# Substitutions in a minibinder against a pyridoxamine 5'-phosphate oxidase family protein

The target is a pyridoxamine 5'-phosphate oxidase family protein from Chloroflexota.

Target sequence: MTAGETAVSAGDRRVREALRRAMIARIATVTPGGWPLIMPLYFVVLDGHVYMNNAATSPTVKNIVAHPRALVVLQLREGEVVRVRGAARYLRDDDTRRRVVRATLPKYVLRPRALWFMLRNLRRVSMRGRYVGERPDTGMIEVTPDSYSVGPV

Starting binder and first reference: MSKITASVSAEQFEPGWFNILLERGKESAVVQIYAKSLKEAKKKVRKALKNGKLKNTDPESIDLIL

All structures and outcomes are computed predictions, with no experimental confirmation.

## Trial 1. E11D/A29G

Binder loop residue E11 forms a salt bridge with target R26, and A29 in strand 3 rests on target W35. The variant is a stronger predicted binder and becomes the reference. D11 keeps the bridge, while G29 only grazes target W35 and P36. Binder F13, W17 and E27 gain contacts with target P40, V81 and W35, respectively, suggesting that one or both smaller residues let their neighbours settle closer.

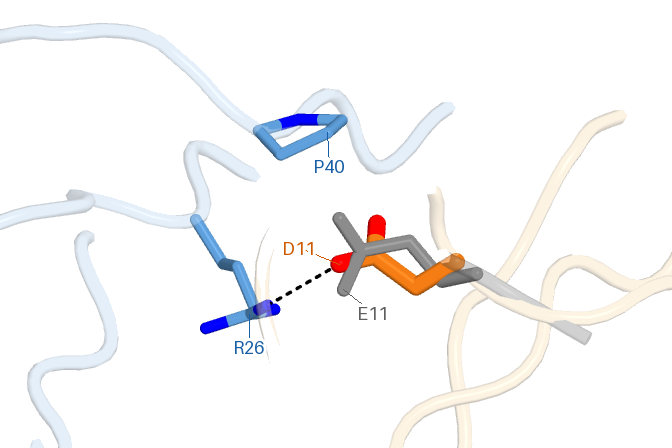
E11D, with the old side chain in gray, the new in orange, and target R26 and P40 in blue. Each close-up shows one of several predicted models, with close polar atoms joined by dashes; some don't hold up in repeat predictions, and the text doesn't count them.

## Trial 2. F13W/L22I/E60D

Binder loop residue F13 lies against target I24, P40 and Y42, L22 in strand 2 against target W35, and E60 in helix 2 against target R69 and R85. The predicted binding verdict is unfavorable. W13 additionally reaches target F117 and N121, I22 keeps its contact, and D60 loses target R85. The larger ring may fit less well despite its reach, though its effect is not isolated.

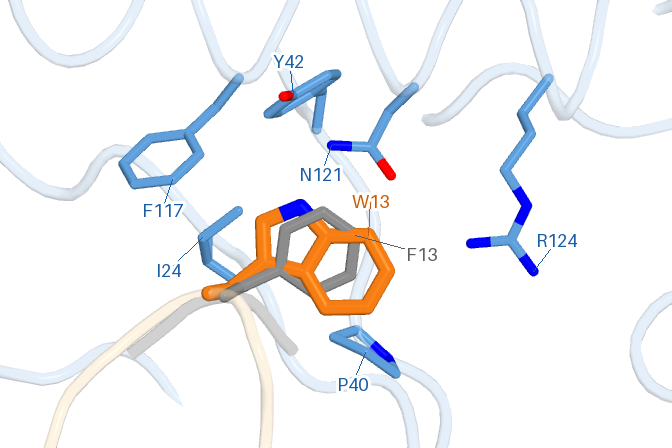
F13W with target I24, P40, Y42, F117 and N121.

## Trial 3. E14K/E23N/E27D

Binder loop residue E14 touches target I24 and pairs with R26. On the binder strands, E23 skims target W35 and E27 hydrogen-bonds to it. Modelled engagement of the target wanes sharply, and no reliable pose emerges. Repulsion between K14 and target R26 is a plausible contributor.

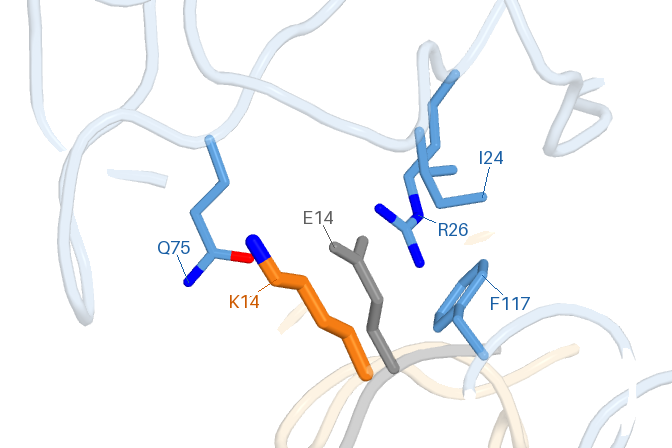
E14K with target I24, R26, Q75 and F117.

## Trial 4. E14I/Y34F

Binder E14 bridges to target R26, while Y34 in strand 3 lies on target E78, G79 and V153. The variant is predicted to be strongly affinity-lowering. I14 still touches target I24 but cannot form the salt bridge, and F34 retains the tyrosine's partners. With packing preserved, the missing carboxylate, hydroxyl or both probably explain the loss.

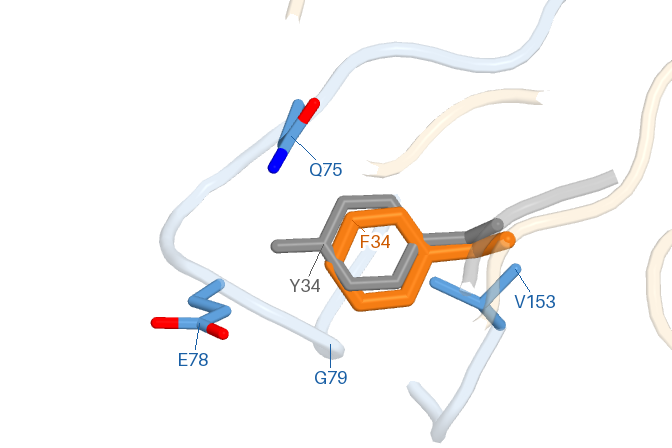
Y34F with target Q75, E78, G79 and V153.

## Trial 5. T57V/D63E

Binder loop residue T57 lightly contacts target V30, G34 and H67, and D63 in helix 2 meets target T2. Incorporating T57V/D63E is expected to leave affinity about the same, and the reference stands. V57 makes a backbone hydrogen bond with target G34, while E63 stays on target T2 and approaches the like-charged E5. Small gains and losses may cancel.

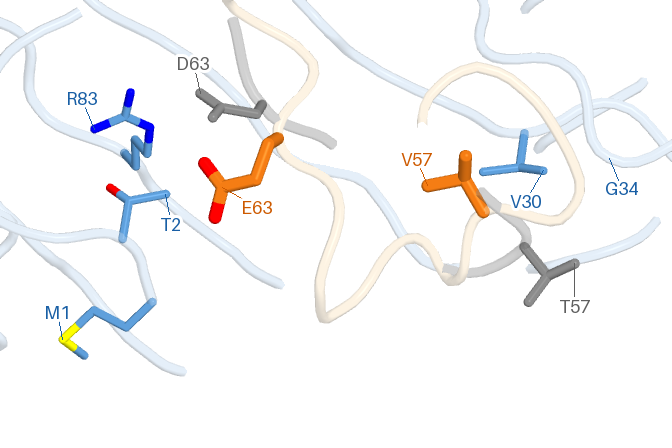
D63E and T57V with target T2, V30 and G34.

## Trial 6. F13D/T57A/D58N

Binder F13 covers target I24, P40 and Y42, while loop residues T57 and D58 brush target V30. The variant is a far weaker predicted binder than the reference. Although A57 gains contacts, D13 and N58 hold none steadily, and the bridge from binder D11 to target R26 disappears. A short, charged aspartate is probably a poor replacement for a ring on this nonpolar patch.

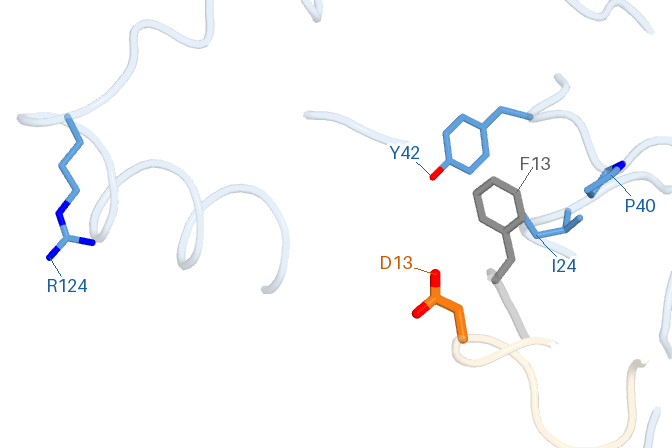
F13D with target I24, P40, Y42 and R124.

## Trial 7. E14R/W17M/R24N

Binder E14 pairs with target R26. In strand 2, W17 spans target R26, Q75, V81 and V153, hydrogen-bonding to Q75, and binder R24 leans on target W35. The computed verdict is strongly unfavorable, and the binder cannot be placed with confidence. Charge reversal beside target R26 and loss of the broad indole could each contribute.

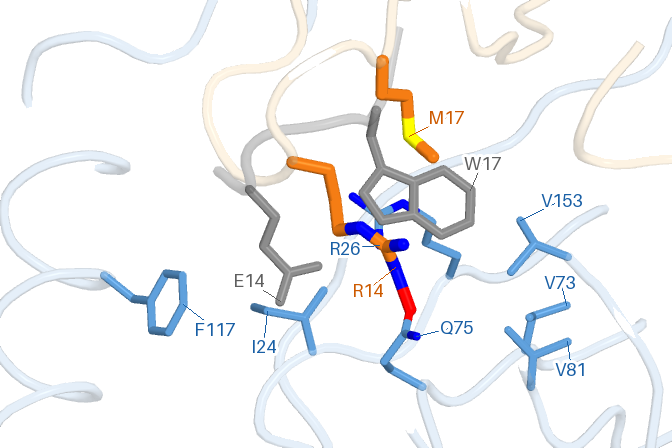
E14R and W17M with target I24, R26, Q75, V81 and V153.

## Trial 8. E27D/P59L/E60D

Binder E27 hydrogen-bonds to target W35. In helix 2, P59 touches target T29, V30, H67 and R69, and E60 meets target R69 and R85. Predicted engagement falls steeply. D27 loses the hydrogen bond, D60 keeps only its bridge to target R69, and L59 reaches target A28 and A70. Binder F13 also loses target Y42, so the combination may displace the binder more broadly.

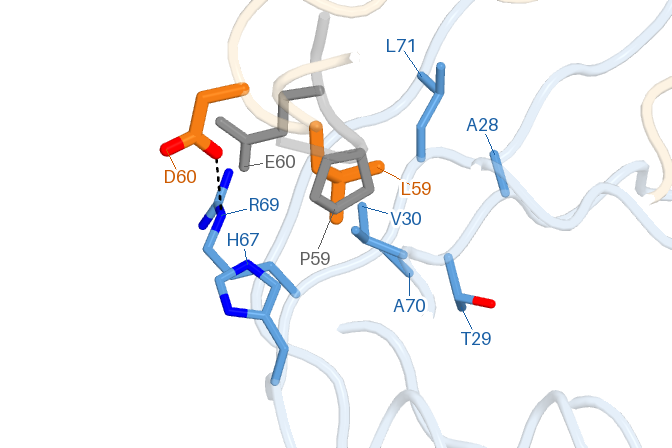
P59L and E60D with target A28, T29, V30, R69 and A70.

## Trial 9. P59R/E60A

Binder P59 and E60 both contact target R69, the glutamate through a salt bridge. The variant is predicted to be roughly affinity-preserving and is not carried forward. R59 has no stable partner, and A60 only grazes target V30. The original contacts at this end of helix 2 therefore appear dispensable.

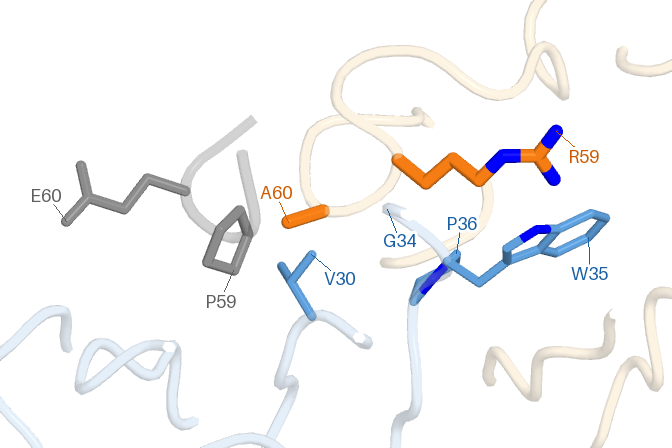
P59R and E60A with target V30, G34, W35 and P36.

## Trial 10. Q12D/G29M/Y34L

Binder loop residue Q12 skims target N121 and R124, G29 sits near target W35 and P36, and Y34 rests on target E78, G79 and V153. Incorporating these substitutions is expected to reduce affinity greatly. No dependable pose is available to explain why. Methionine might crowd target W35, or leucine might poorly replace the flat ring.

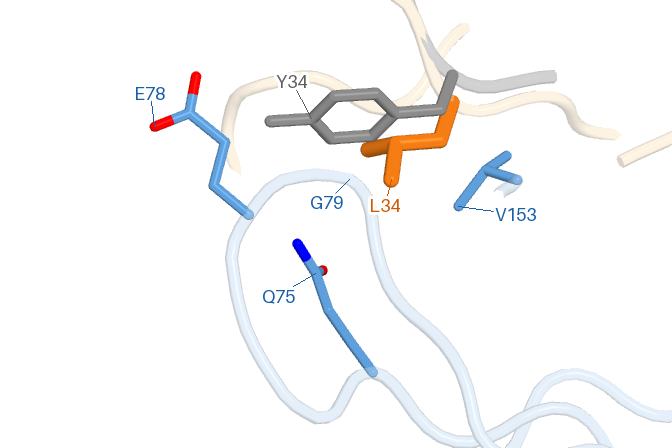
Y34L with target Q75, E78, G79 and V153.

## Trial 11. E27I/I65A

Binder E27 lies against target W35 and hydrogen-bonds to it, while I65 in helix 2 touches target P152 and V153. The variant is modelled as a weaker binder than the reference. I27 keeps the packing without the hydrogen bond, and A65 retains only target V153. Lost polarity at binder position 27 may matter, but it cannot be separated from the truncation at 65.

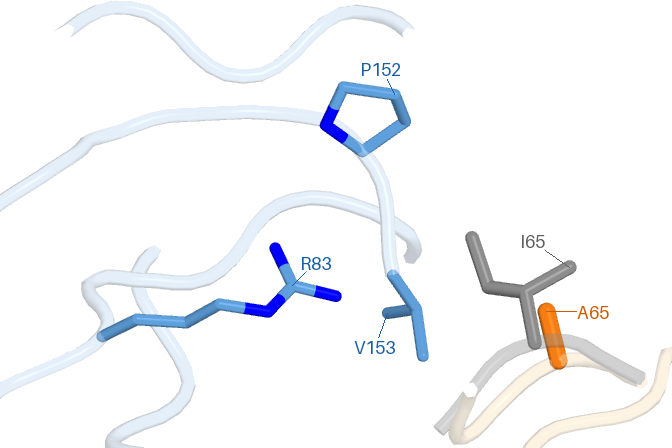
I65A with target R83, P152 and V153.

## Trial 12. G16K/D58M

In the binder's loops, G16 has no lasting target contact and D58 only brushes target V30. The predicted verdict is favorable, and the variant becomes the reference. K16 forms a salt bridge with target E78, which also gains a hydrogen bond from binder Y34. M58 settles on target W35 and P36. Both charge pairing and added nonpolar packing plausibly help.

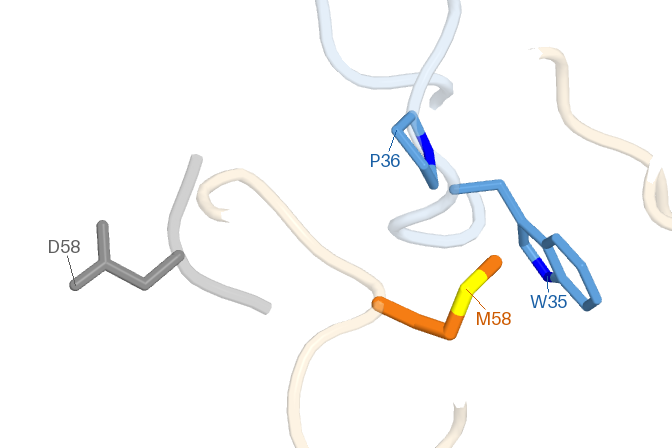
D58M with target W35 and P36.

## Trial 13. Q12E/F13Y/W17G

Binder Q12 grazes target R124, F13 covers target I24, P40 and Y42, and W17 spans target R26, Q75, V81 and V153. Computed engagement drops sharply, leaving no trustworthy pose. Removal of the entire indole is a likely cause, although the other substitutions may add to it.

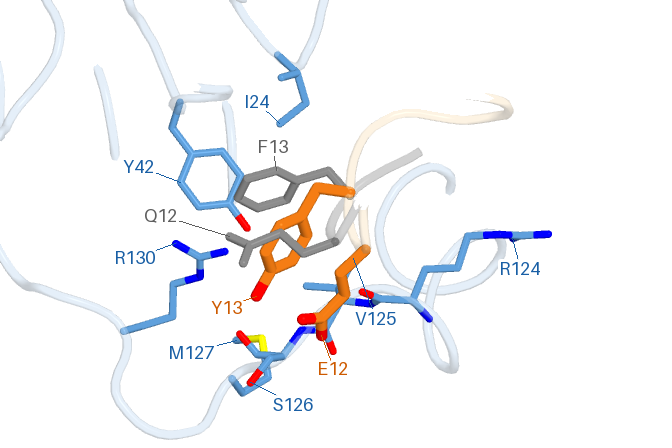
F13Y and Q12E with target I24, Y42 and R124.

## Trial 14. Q12F/V30E

Binder Q12 lies at the edge of target R124. Binder V30 in strand 3 touches target L37 and forms backbone hydrogen bonds with P36 and I38. The prediction marks the variant as strongly affinity-lowering. E30 keeps the backbone bonds but loses the packing, and F12 finds no steady partner. Binder D11 loses target R26, and F13 loses target I24 and P40. A disturbed loop and a charge beside a nonpolar surface may both be costly.

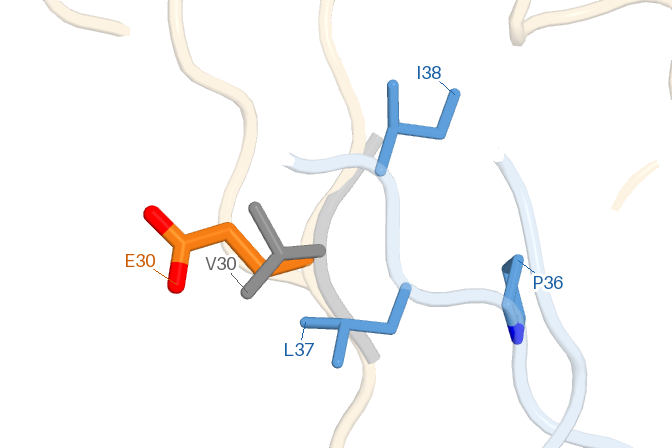
V30E with target P36, L37 and I38.

## Trial 15. S28D/I65K

Binder S28 in strand 3 lightly contacts target T31 and W35, and I65 now only skims target R83 and V153. Incorporating S28D/I65K is not expected to alter affinity appreciably, so the reference stays. D28 keeps the same faint contacts and K65 has none that persist, consistent with both positions being peripheral in this reference.

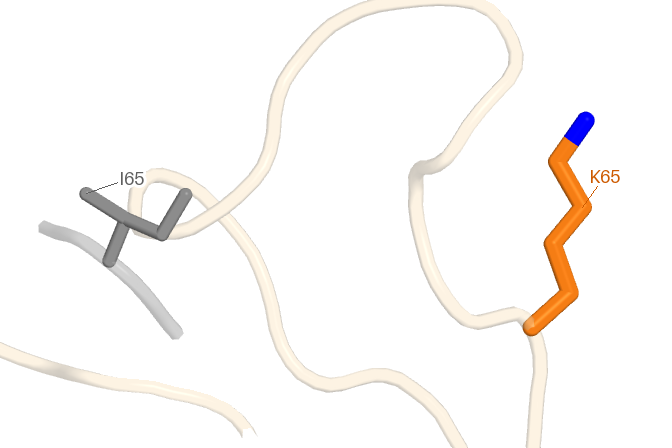
I65K, with no target residue near enough to be drawn.

## Trial 16. E23D/D63I

Binder E23 and D63 make marginal contacts with target W35 and T2, respectively. The variant is a much weaker predicted binder than the reference. D23 loses its contact, I63 rests on target T2, and binder F13 leaves target P40. These modest changes do not readily explain so large a loss.

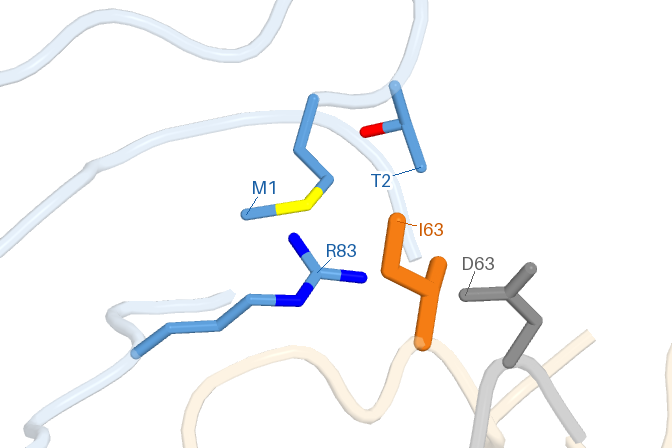
D63I with target M1, T2 and R83.

## Trial 17. V31I/N56P/P59S

Binder V31 in strand 3 sits on target P36 and I38, loop residue N56 lacks a steady partner, and P59 now touches target G34. The modelled verdict is favorable, making this variant the reference. I31 keeps the valine's partners, P56 lies against target W35, and S59 makes no stable contact. Binder F13 gains a backbone hydrogen bond to target N121. Fuller nonpolar packing by I31 or P56 may be responsible.

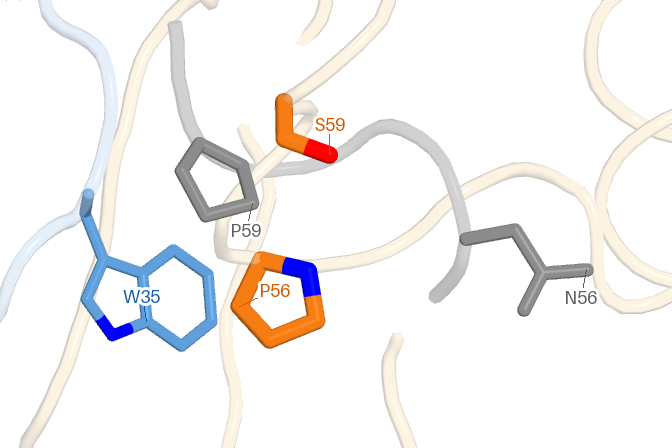
P59S and N56P with target W35.

## Trial 18. R24Q/E27D

Binder R24 and E27 both lean on target W35, with E27 adding a hydrogen bond. Predicted engagement persists essentially unchanged, and the reference is retained. Q24 and D27 still contact the ring, so the lost hydrogen bond seems dispensable here.

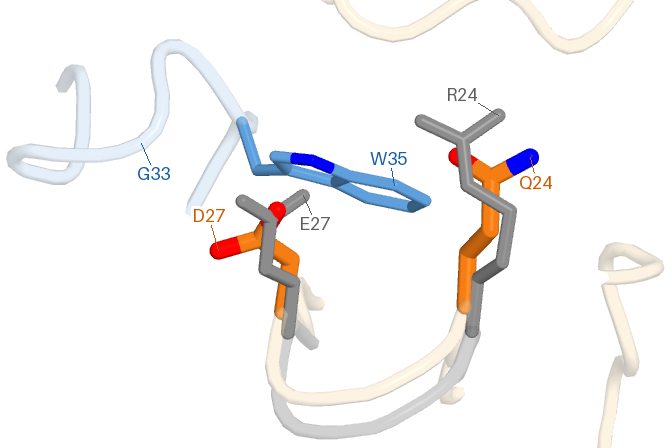
E27D and R24Q with target G33 and W35.

## Trial 19. I20V/Q32A/T57N

Binder I20 in strand 2 has no steady target contact, and T57 grazes target G34. Q32 in strand 3 hydrogen-bonds to target R26 and touches I38. The variant is computed to be roughly affinity-preserving and is not adopted. V20 remains without a partner, A32 keeps only faint contacts, and N57 forms a backbone hydrogen bond with target G34. Either Q32 contributes little or gains elsewhere offset its loss.

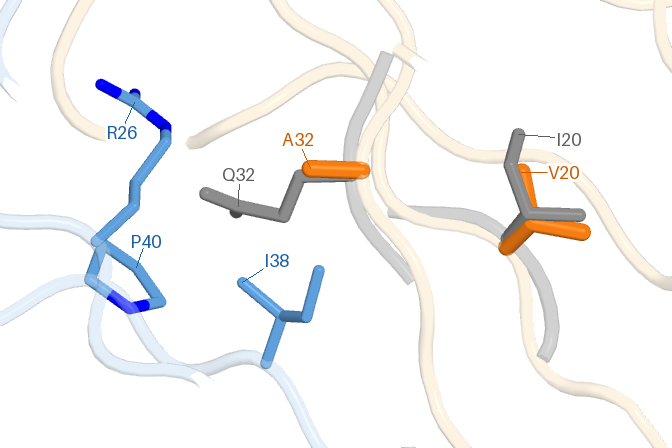
Q32A and I20V with target R26, I38 and P40.

## Final design and target preferences

The best design is the trial 17 variant, carrying E11D/G16K/A29G/V31I/N56P/D58M/P59S. Its predicted binding is far better than that of the starting binder, and its interface is modelled with confidence.

Final sequence: MSKITASVSADQFEPKWFNILLERGKESGVIQIYAKSLKEAKKKVRKALKNGKLKPTMSESIDLIL

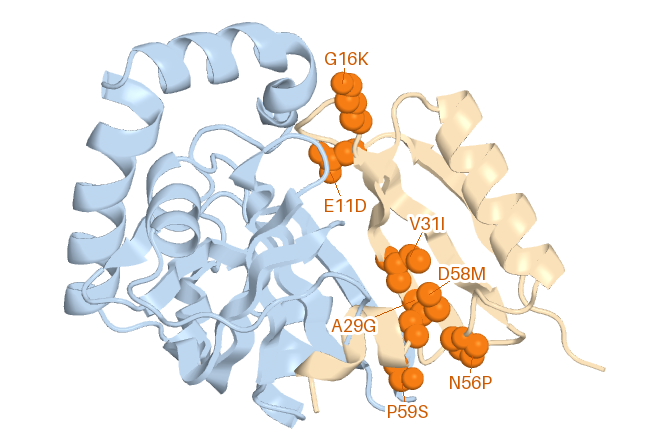
The final complex, with the target in pale blue, the binder in pale orange, and side chains that differ from the start as orange spheres.

Because every trial combines substitutions, the preferences of single positions are inferred. The predictions favor a binder strand that pairs with the backbone of target P36 and I38, with nonpolar side chains at binder positions 30 and 31 and a small residue at 29. They also favor acids at binder 11 and 14 for target R26, phenylalanine at 13 for target I24, P40 and Y42, and tryptophan at 17 for the surface around target Q75. Binder K16 and Y34 suit target E78, while binder L22, R24, E27 and P56 surround target W35, where packing appears to matter more than the hydrogen bond.

Binder positions 28, 32, 57, 59 and 60 tolerate at least some replacements. The predictions argue against removing or reversing the charge at 14, placing acids at 13 or 30, and giving up the aromatic rings at 17 and 34.